Scientist: The target is Cullin-associated NEDD8-dissociated protein 1 from Mesangiospermae, possibly a single domain of it: MSLPDHYDVKMPCHLILSKLADKCPSAVLAVLDSLVDPLQKTINFKPKQDAVKQEVDRNEDMIRSALRAIASLNRISGGDCSHKFKNLMTEISRSPALSEKYYSIRNE

The starting nanobody, numbered sequentially along its chain, is: QVQLQESGGGLVQAGGSLRLSCAASGSSSSPVGMGWYRQAPGKQREFVAISLEDLTLYAGSVKGRFTISRDNAKNTVYLQMNSLEPEDTAVYYCNVFVGNNEYWGQGTQVTVSA

Modelled complex:
């Protein structure tokens, strides 16, 4: 099961998952593994070198939206979360660019 | 203005079934997510189920007994409730997301008698 790829659908989906993490953590945790691959794909997507500013800005918004959802998932997952999700968090921590964005979101 | 029309509630004996419906109208965009919450007397509103594109989520207490489905042509979400128990007695609220905006129905009463 995967999240949609469209900007107009993916960003609302990230928001809904963040809200559900607050309202019913157990329901979100039950599907946590299915969320990892779409979220990983989203935060690692690079616009083409010749992308215009609007496309670059939209991709930045999408990455930040996904990182906000990941922060909500991390908050509710605790120490016994899935191996897949732990690997995603490790990937973020090892990437200076993603880590900087992630901490910026956490400090908002 | 988005409007939600809920139906399908009522009184049923334990072990029985009901199907709730919620139709969304007044939006130029299809809902991103459609789902259900419920509130029993004296309790906080709790999540039941949501259909979020091709992802479905259920509260643990209803998983295996309730099935959520959508008819995207009608912007309608359904909740098939089987093997109903007295603990399922509550007002059930339709919950719909159009873009980033969240909307709630007026609620429909479900009563499960022993």
């Amino acid at each position: 099961m995967s999240l949609p790829d469209h900007y107009d659908v993916k960003m609302p989906c990230h928001l809904i998952l963040s809200k559900l993490a607050d309202k019913c953590p157990s329901a979100v945790l039950a599907v946590l593994d299915s969320l990892v691959d779409p979220l990983q794909k989203t935060i690692n997507f690079k616009p083409k070198q010749d992308a215009v500013k609007q496309e670059v800005d939209r991709n930045e918004d999408m990455i930040r939206s996904a990182l906000r959802a990941i922060a909500s998932l991390n908050r509710i997952s605790g120490g016994d979360c899935s191996h897949k999700f732990k690997n995603l968090m490790t990937e973020i921590s090892r990437s200076p660019a993603l880590s900087e964005k992630y901490y910026s979101i956490r400090n908002e | 203005q988005v409007q939600l029309q809920e139906s399908g509630g009522g009184l049923v004996q334990a072990g029985g079934s009901l199907r709730l419906s919620c139709a969304a109208s007044g939006s130029s965009s299809s809902p991103v997510g459609m789902g259900w919450y419920r509130q029993a007397p004296g309790k906080q509103r709790e999540f039941v189920a949501i259909s979020l594109e091709d992802l479905t989520l259920y509260a643990g207490s209803v998983k295996g007994r309730f099935t959520i489905s959508r008819d995207n042509a009608k912007n309608t979400v359904y909740l098939q409730m089987n093997s109903l128990e007295p603990e399922d007695t509550a007002v059930y609220y339709c919950n719909v997301f159009v873009g980033n905006n969240e909307y709630w129905g007026q609620g429909t009463q479900v009563t499960v008698s022993a």

Colleague: All structures and binding outcomes here are computed, and none is measured.

Scientist: What verdict would you give L55I+F97Y+N100D for binding the target?

Colleague: Unfavourable; predicted binding goes down, so the starting design remains our reference. In CDR3, F97 lies against target I16 and K19, whereas Y97 keeps only I16. D100 still meets target L15, but puts a charge beside that nonpolar side chain. In CDR2, L55 grazes target L17, V31, S34 and L35, while I55 grazes only L35. Any of these could contribute.

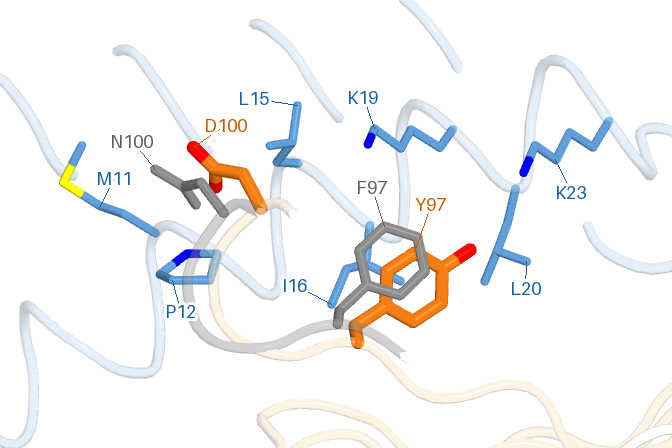
F97Y+N100D near target L15, I16 and K19, with old side chains gray, new ones orange and target residues blue. Throughout, dashed lines are the polar contacts of just the one model drawn; a bond that most other predictions lack is treated as absent in the text.

Scientist: If we introduce L52G+L57H, should we expect the binder to improve?

Colleague: No, expect a steep decline. In the reference, L52 nestles against target C13, I16 and L17, and L57 against target V28 and V31. The variant has no reliable placement. Glycine removes a side chain and histidine is more polar than leucine, so CDR2 probably loses much of its hydrophobic grip.

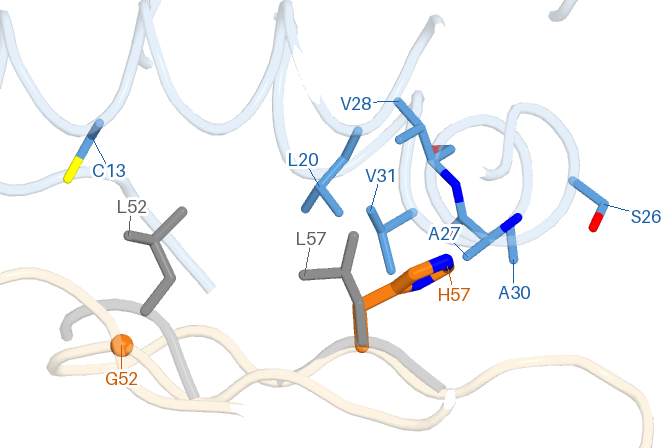
L52G+L57H laid onto the reference pose, near target C13, V28 and V31.

Scientist: Is E53Q+L55Y+F97L+E102R expected to increase affinity?

Colleague: No; a large decrease is expected, with no convincing complex. Binder E102 forms a salt bridge with target K19, which arginine could turn into repulsion. The mutations also remove the ring lying on target I16 and K19, enlarge position 55 and neutralize E53 beside target V9 and C13, so the blame cannot be assigned.

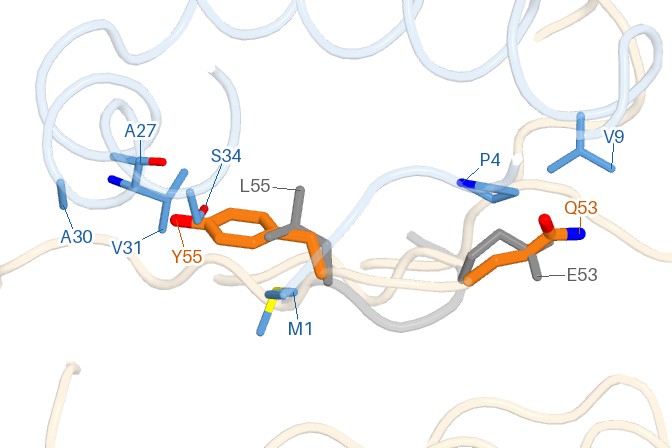
E53Q+L55Y laid onto the reference pose, near target V9, V31 and S34.

Scientist: Is E53A+T56L+L57V an upgrade or a downgrade?

Colleague: A predicted upgrade, and it becomes the reference. A53 gives up the glutamate's contacts with target V9 and C13. L56 only brushes target V31, as threonine does, and position 57 shifts from target V28 and V31 to A27. Packing alone doesn't explain the gain. Perhaps it helps to withdraw a charge from a nonpolar patch, where it must shed water with little compensation.

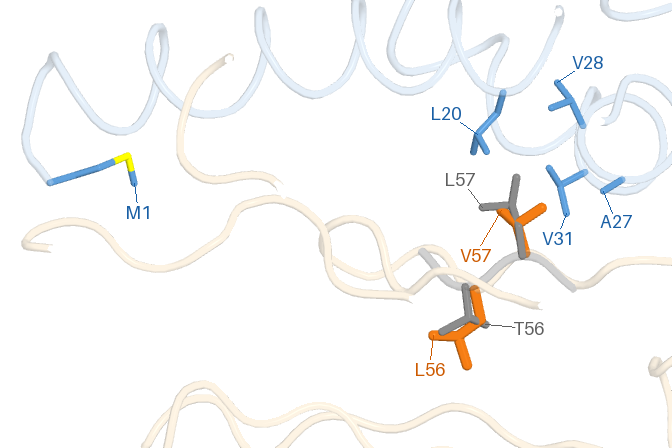
T56L+L57V near target A27, V28 and V31.

Scientist: Is V32F+L56F+V57T+F97A predicted to improve on the reference?

Colleague: No, it is a long step backward in the predictions, and the binder's position becomes uncertain. V32 fits against target P12 and I16, where phenylalanine may be too large. A97 lacks the ring that covers target I16 and K19. Meanwhile, T57 brings a hydroxyl toward target A27, and F56 enlarges a residue at the fringe.

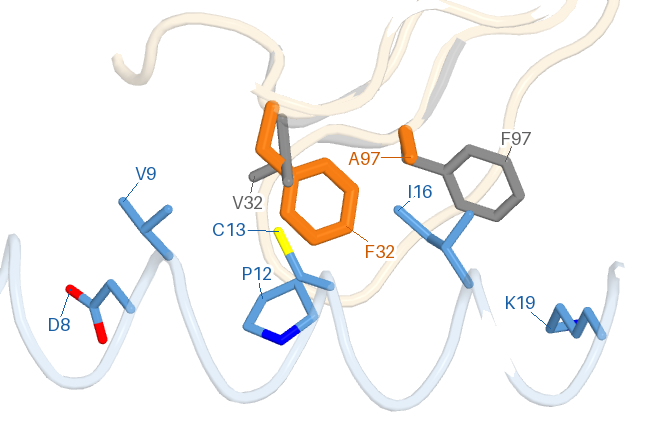
V32F+F97A laid onto the reference pose, near target P12, I16 and K19.

Scientist: Is G33A+V57I+F97Y+N100T an upgrade over the reference?

Colleague: Yes, it's a computed upgrade, and all these mutations carry forward. I57 keeps target A27 and reaches V31, while T100 adds target P12 to L15. A33, like the glycine, just skims target I16. Y97 holds target I16 but loses K19, and binder E102 trades its salt bridge with target K19 for one with K23. Broader nonpolar packing plausibly drives the gain. F97Y also appears in the unfavourable first trial, so its own effect is unclear.

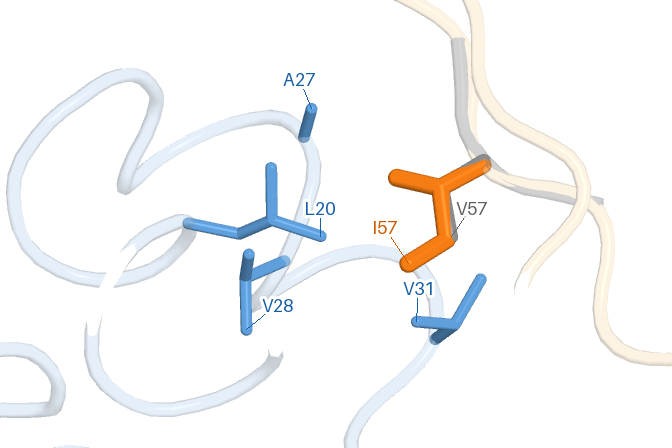
V57I near target L20, A27 and V31.

Scientist: What is your verdict on V32D+L55E+Y97W+E102G?

Colleague: Strongly unfavourable; predicted binding drops, and no dependable pose emerges. V32 sits on target P12 and I16, and L55 now rests on target V31 and L35. Carboxylates probably suit neither greasy patch. Tryptophan may also crowd target I16, and G102 cannot pair with target K23.

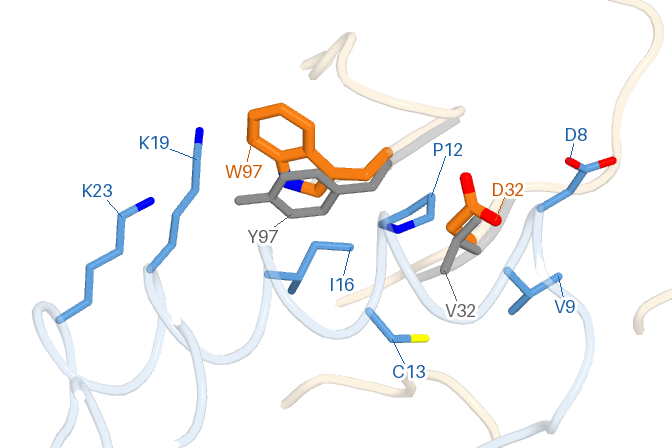
V32D+Y97W laid onto the reference pose, near target P12, I16 and K19.

Scientist: Should we expect improvement from Y97H+G99E?

Colleague: No, expect a decline. H97 keeps the contact with target I16. But where G99 lightly touches target P12 and I16, glutamate puts a negative charge near target D8. Binder T100 also loses target P12 and L15, and the salt bridge from E102 to target K23 breaks. Repulsion may be displacing CDR3, costing contacts beyond the mutated sites.

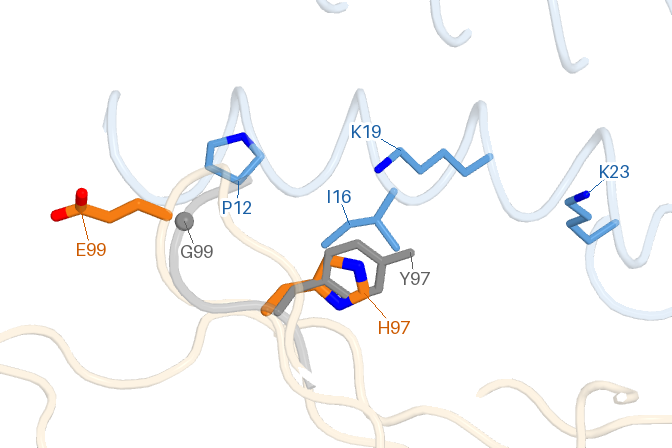
Y97H+G99E near target P12, I16 and K23.

Scientist: Is L52T+Y97L+G99I expected to raise affinity?

Colleague: No; a sharp fall is expected, without a trustworthy binding mode. Threonine is shorter and more polar than the leucine covering target C13, I16 and L17. L97 removes a ring from target I16, and I99 adds bulk where glycine may let the loop turn. All could disturb the fit around target I16.

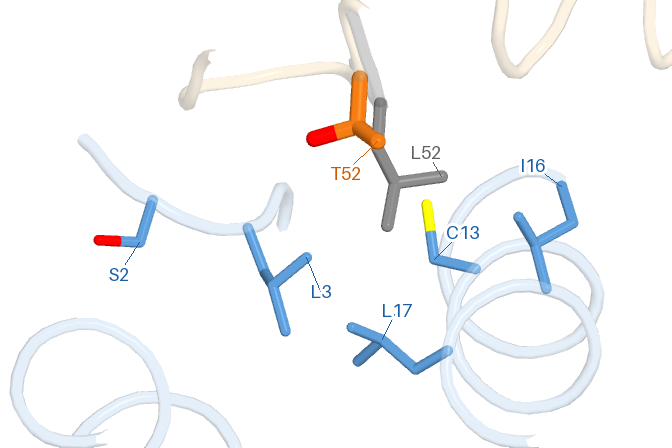
L52T laid onto the reference pose, near target C13, I16 and L17.

Scientist: Is the L52I+Y97S variant an upgrade or a downgrade?

Colleague: A large predicted downgrade. I52 retains target C13, I16 and L17, and binder I57 even gains target L20. However, S97 hardly reaches target I16, which tyrosine covers, and binder T100 loses target L15. The missing ring looks the likelier cause, although the trial doesn't isolate it.

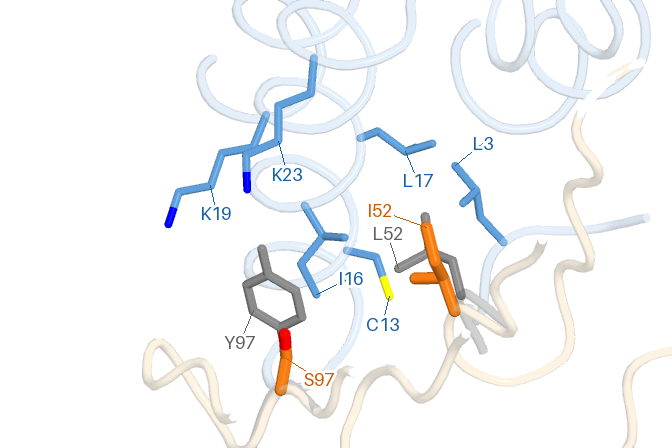
L52I+Y97S near target C13, I16, L17 and K19.

Scientist: Would I50W+L55D+I57V be an improvement on the reference?

Colleague: No, a major step backward is predicted, with the complex poorly defined. I50 leans on target L20, where tryptophan may not fit. Aspartate replaces the leucine on target V31 and L35, again offering charge to a hydrophobic surface. V57 also shortens the side chain spanning target A27 and V31.

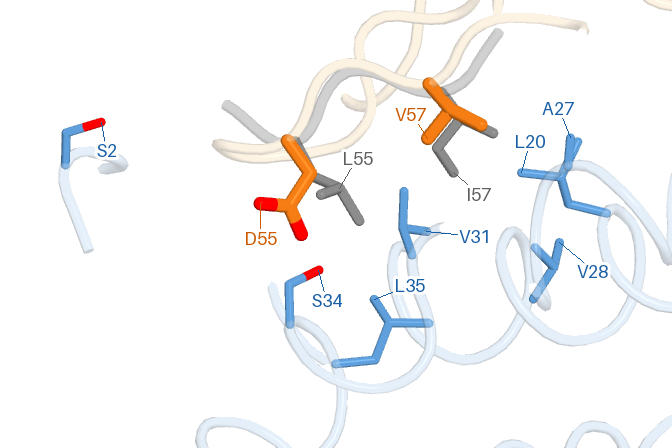
L55D+I57V near target A27, V31 and L35.

Scientist: Is I50T+T100Y an upgrade for binding?

Colleague: Yes, it's a predicted upgrade and the new reference. Y100 keeps target P12 and L15 and extends to M11, whose flexible, sulfur-containing side chain suits an aromatic partner. T50 only grazes target L20, where isoleucine makes fuller contact. The wider coverage by tyrosine is the more obvious explanation, but the mutations come together.

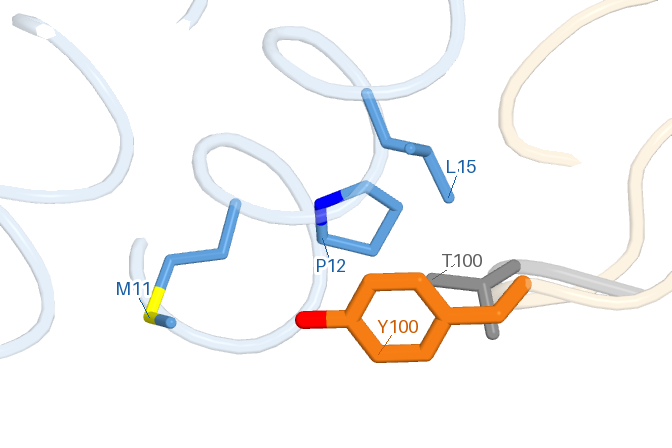
T100Y near target M11, P12 and L15.

Scientist: What verdict would you give A33R+L55F+Y97L?

Colleague: Very unfavourable; modelled binding falls a long way. In the reference, A33 meets target I16, L55 meets target L35, and Y97 covers target I16 and K19. The variant sits elsewhere: R33 hydrogen-bonds to the backbone of target S93, F55 contacts target N74, M89, I92 and Y102, and L97 meets target P96. Arginine may not fit the original interface, so these contacts probably reflect displacement.

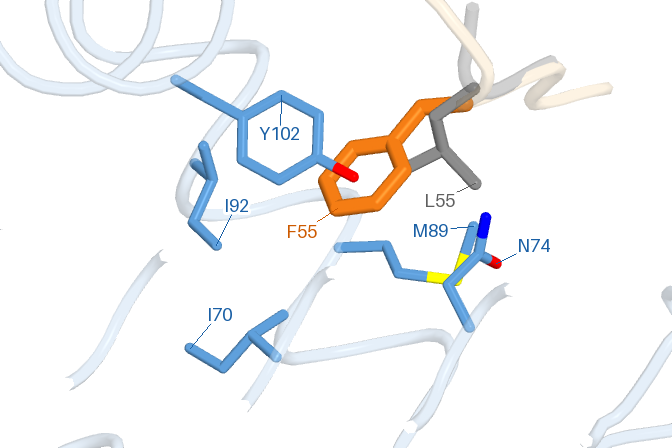
L55F with the old binder laid onto the new pose, near target N74, M89, I92 and Y102.

Scientist: If we introduce T50I+I57L+N101T, should the binder improve?

Colleague: No, expect a decline. I50 restores contact with target L20, while L57 keeps target V31 but exchanges A27 for V28. Neither residue at binder position 101 engages the target consistently. Isoleucine's branching near the backbone may suit position 57 better, consistent with the earlier gain in the variant replacing leucine with valine.

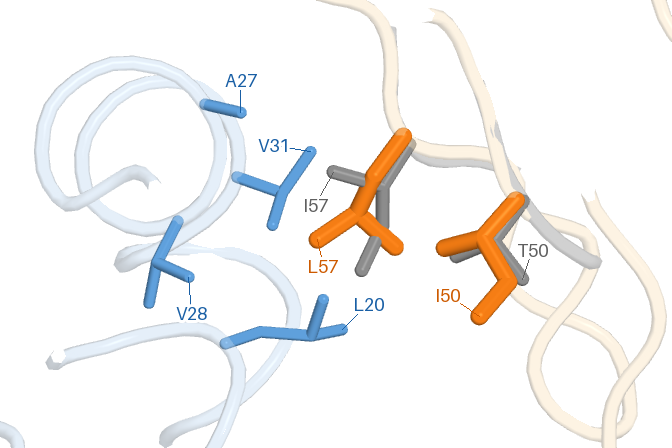
T50I+I57L near target L20, A27, V28 and V31.

Scientist: Is T50P+A53V+L55F+I57T expected to increase affinity?

Colleague: No; a large decrease is expected, and the binder cannot be placed with confidence. Proline may distort the strand passing target L20, and T57 adds polarity against target A27 and V31. V53 and F55 add bulk near target V9 and L35, respectively. Their separate effects are unresolved.

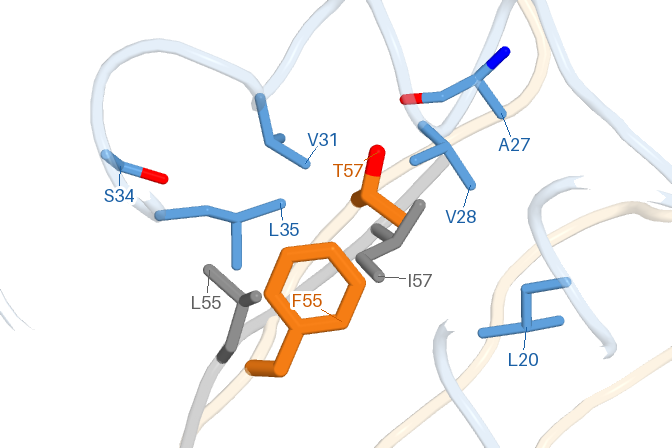
L55F+I57T laid onto the reference pose, near target A27, V31 and L35.

Scientist: Is L55Y+Y97T+G99L an upgrade or a downgrade?

Colleague: A severe downgrade, as modelled. Y55 keeps target L35 and adds S34, hydrogen-bonding to its backbone. But T97 retains target I16 without K19, and L99 presses against the charged target D8, whereas glycine skims target P12 and I16. The new hydrogen bond apparently cannot offset losing both the ring and the glycine in CDR3.

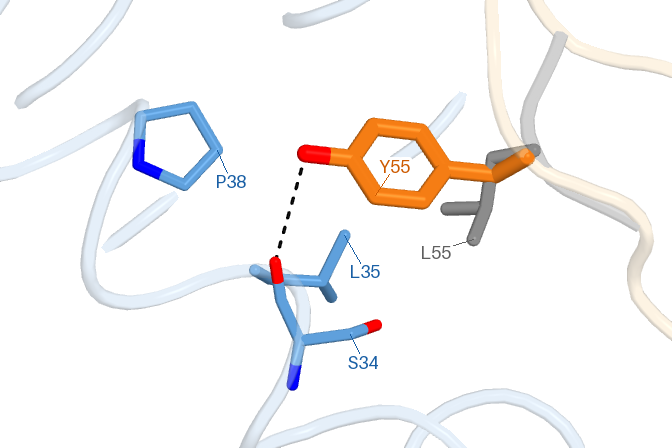
L55Y near target S34, L35 and P38.

Scientist: Is A53F+Y97A predicted to be an improvement?

Colleague: No, a step backward is predicted. F53 turns alanine's faint touch on target V9 and C13 into proper packing, but A97 loses target K19 and scarcely meets I16. Removing the tyrosine probably costs more than any benefit from phenylalanine.

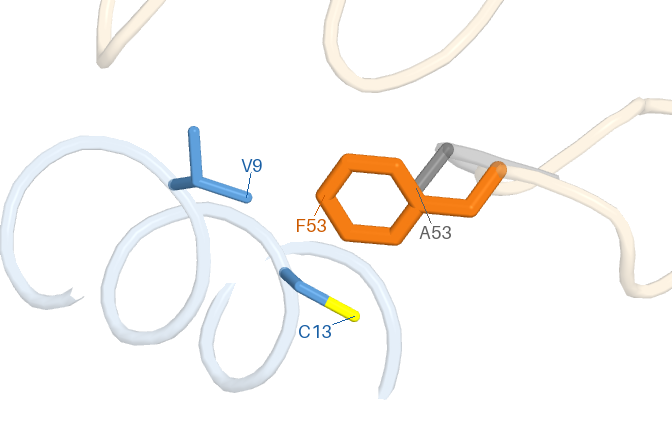
A53F near target V9 and C13.

Scientist: Is L52I+A53M+Y100W an upgrade over the reference?

Colleague: No, it's a sideways move in predicted binding, so the reference stays. I52 preserves target C13, I16 and L17, and W100 preserves target M11, P12 and L15. M53 settles on target V9 and binder I57 gains target L20, without net benefit. Similar side chains seem tolerated, which strengthens the suspicion that serine causes the drop in L52I+Y97S.

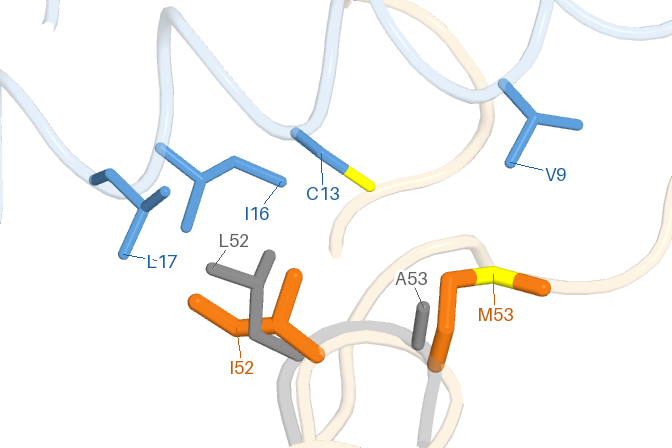
L52I+A53M near target V9, C13, I16 and L17.

Scientist: What is the verdict on L52P+A53L+E102Q?

Colleague: Strongly unfavourable; computed binding plunges, with no credible pose. Proline removes leucine's reach toward target C13, I16 and L17 and constrains the CDR2 backbone. It is the leading suspect, since A53 only brushes target V9 and C13, and E102 now has just a glancing contact with target K23.

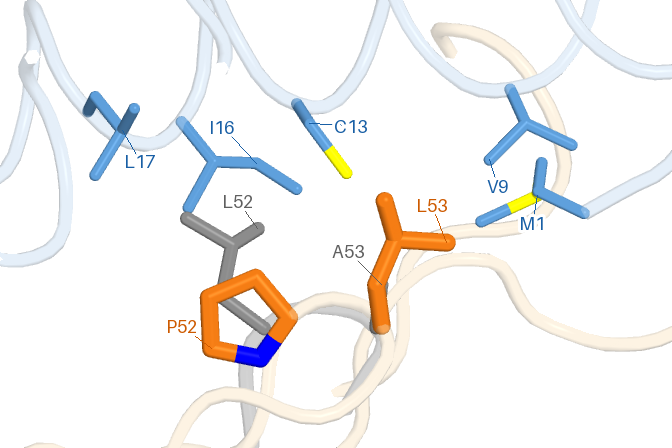
L52P+A53L laid onto the reference pose, near target V9, C13, I16 and L17.

Scientist: Which design comes out best overall?

Colleague: The reference established by I50T+T100Y, which is predicted to bind far better than the start, with a confidently modelled interface. It carries G33A+I50T+E53A+T56L+L57I+F97Y+N100Y, and its sequence is: QVQLQESGGGLVQAGGSLRLSCAASGSSSSPVAMGWYRQAPGKQREFVATSLADLLIYAGSVKGRFTISRDNAKNTVYLQMNSLEPEDTAVYYCNVYVGYNEYWGQGTQVTVSA

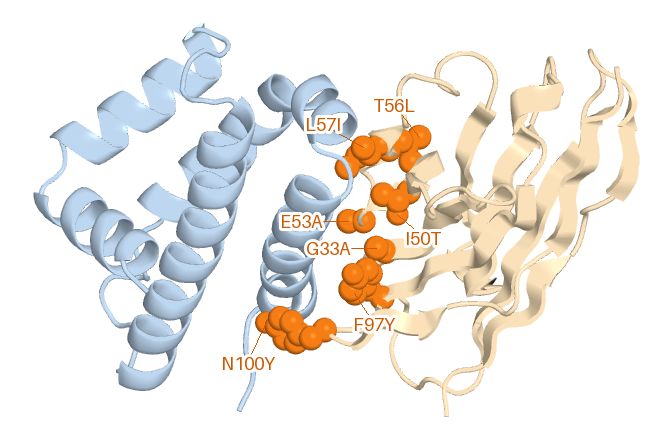
The final complex, with the target pale blue, the binder pale orange and side chains differing from the start as orange spheres.

Scientist: What does this target want from a binder?

Colleague: The predictions favor closely fitted hydrophobic coverage of its helices. Around target I16, that means compact binder residues V32 and A33, leucine or isoleucine at 52, and tyrosine or phenylalanine at 97. A large aromatic at binder position 100 covers target M11, P12 and L15. L55 meets target L35, and I57 spans target A27 and V31. Framework F47, never varied, rests on target L20, C24 and A27.

They disfavor variants that put charge at binder positions 32, 33, 55 or 99, replace G99 with something bulky, shrink the residue at 97, or introduce proline at 50 or 52. A salt bridge from binder E102 appears dispensable. Because every trial combines mutations, these preferences for individual positions remain inferences.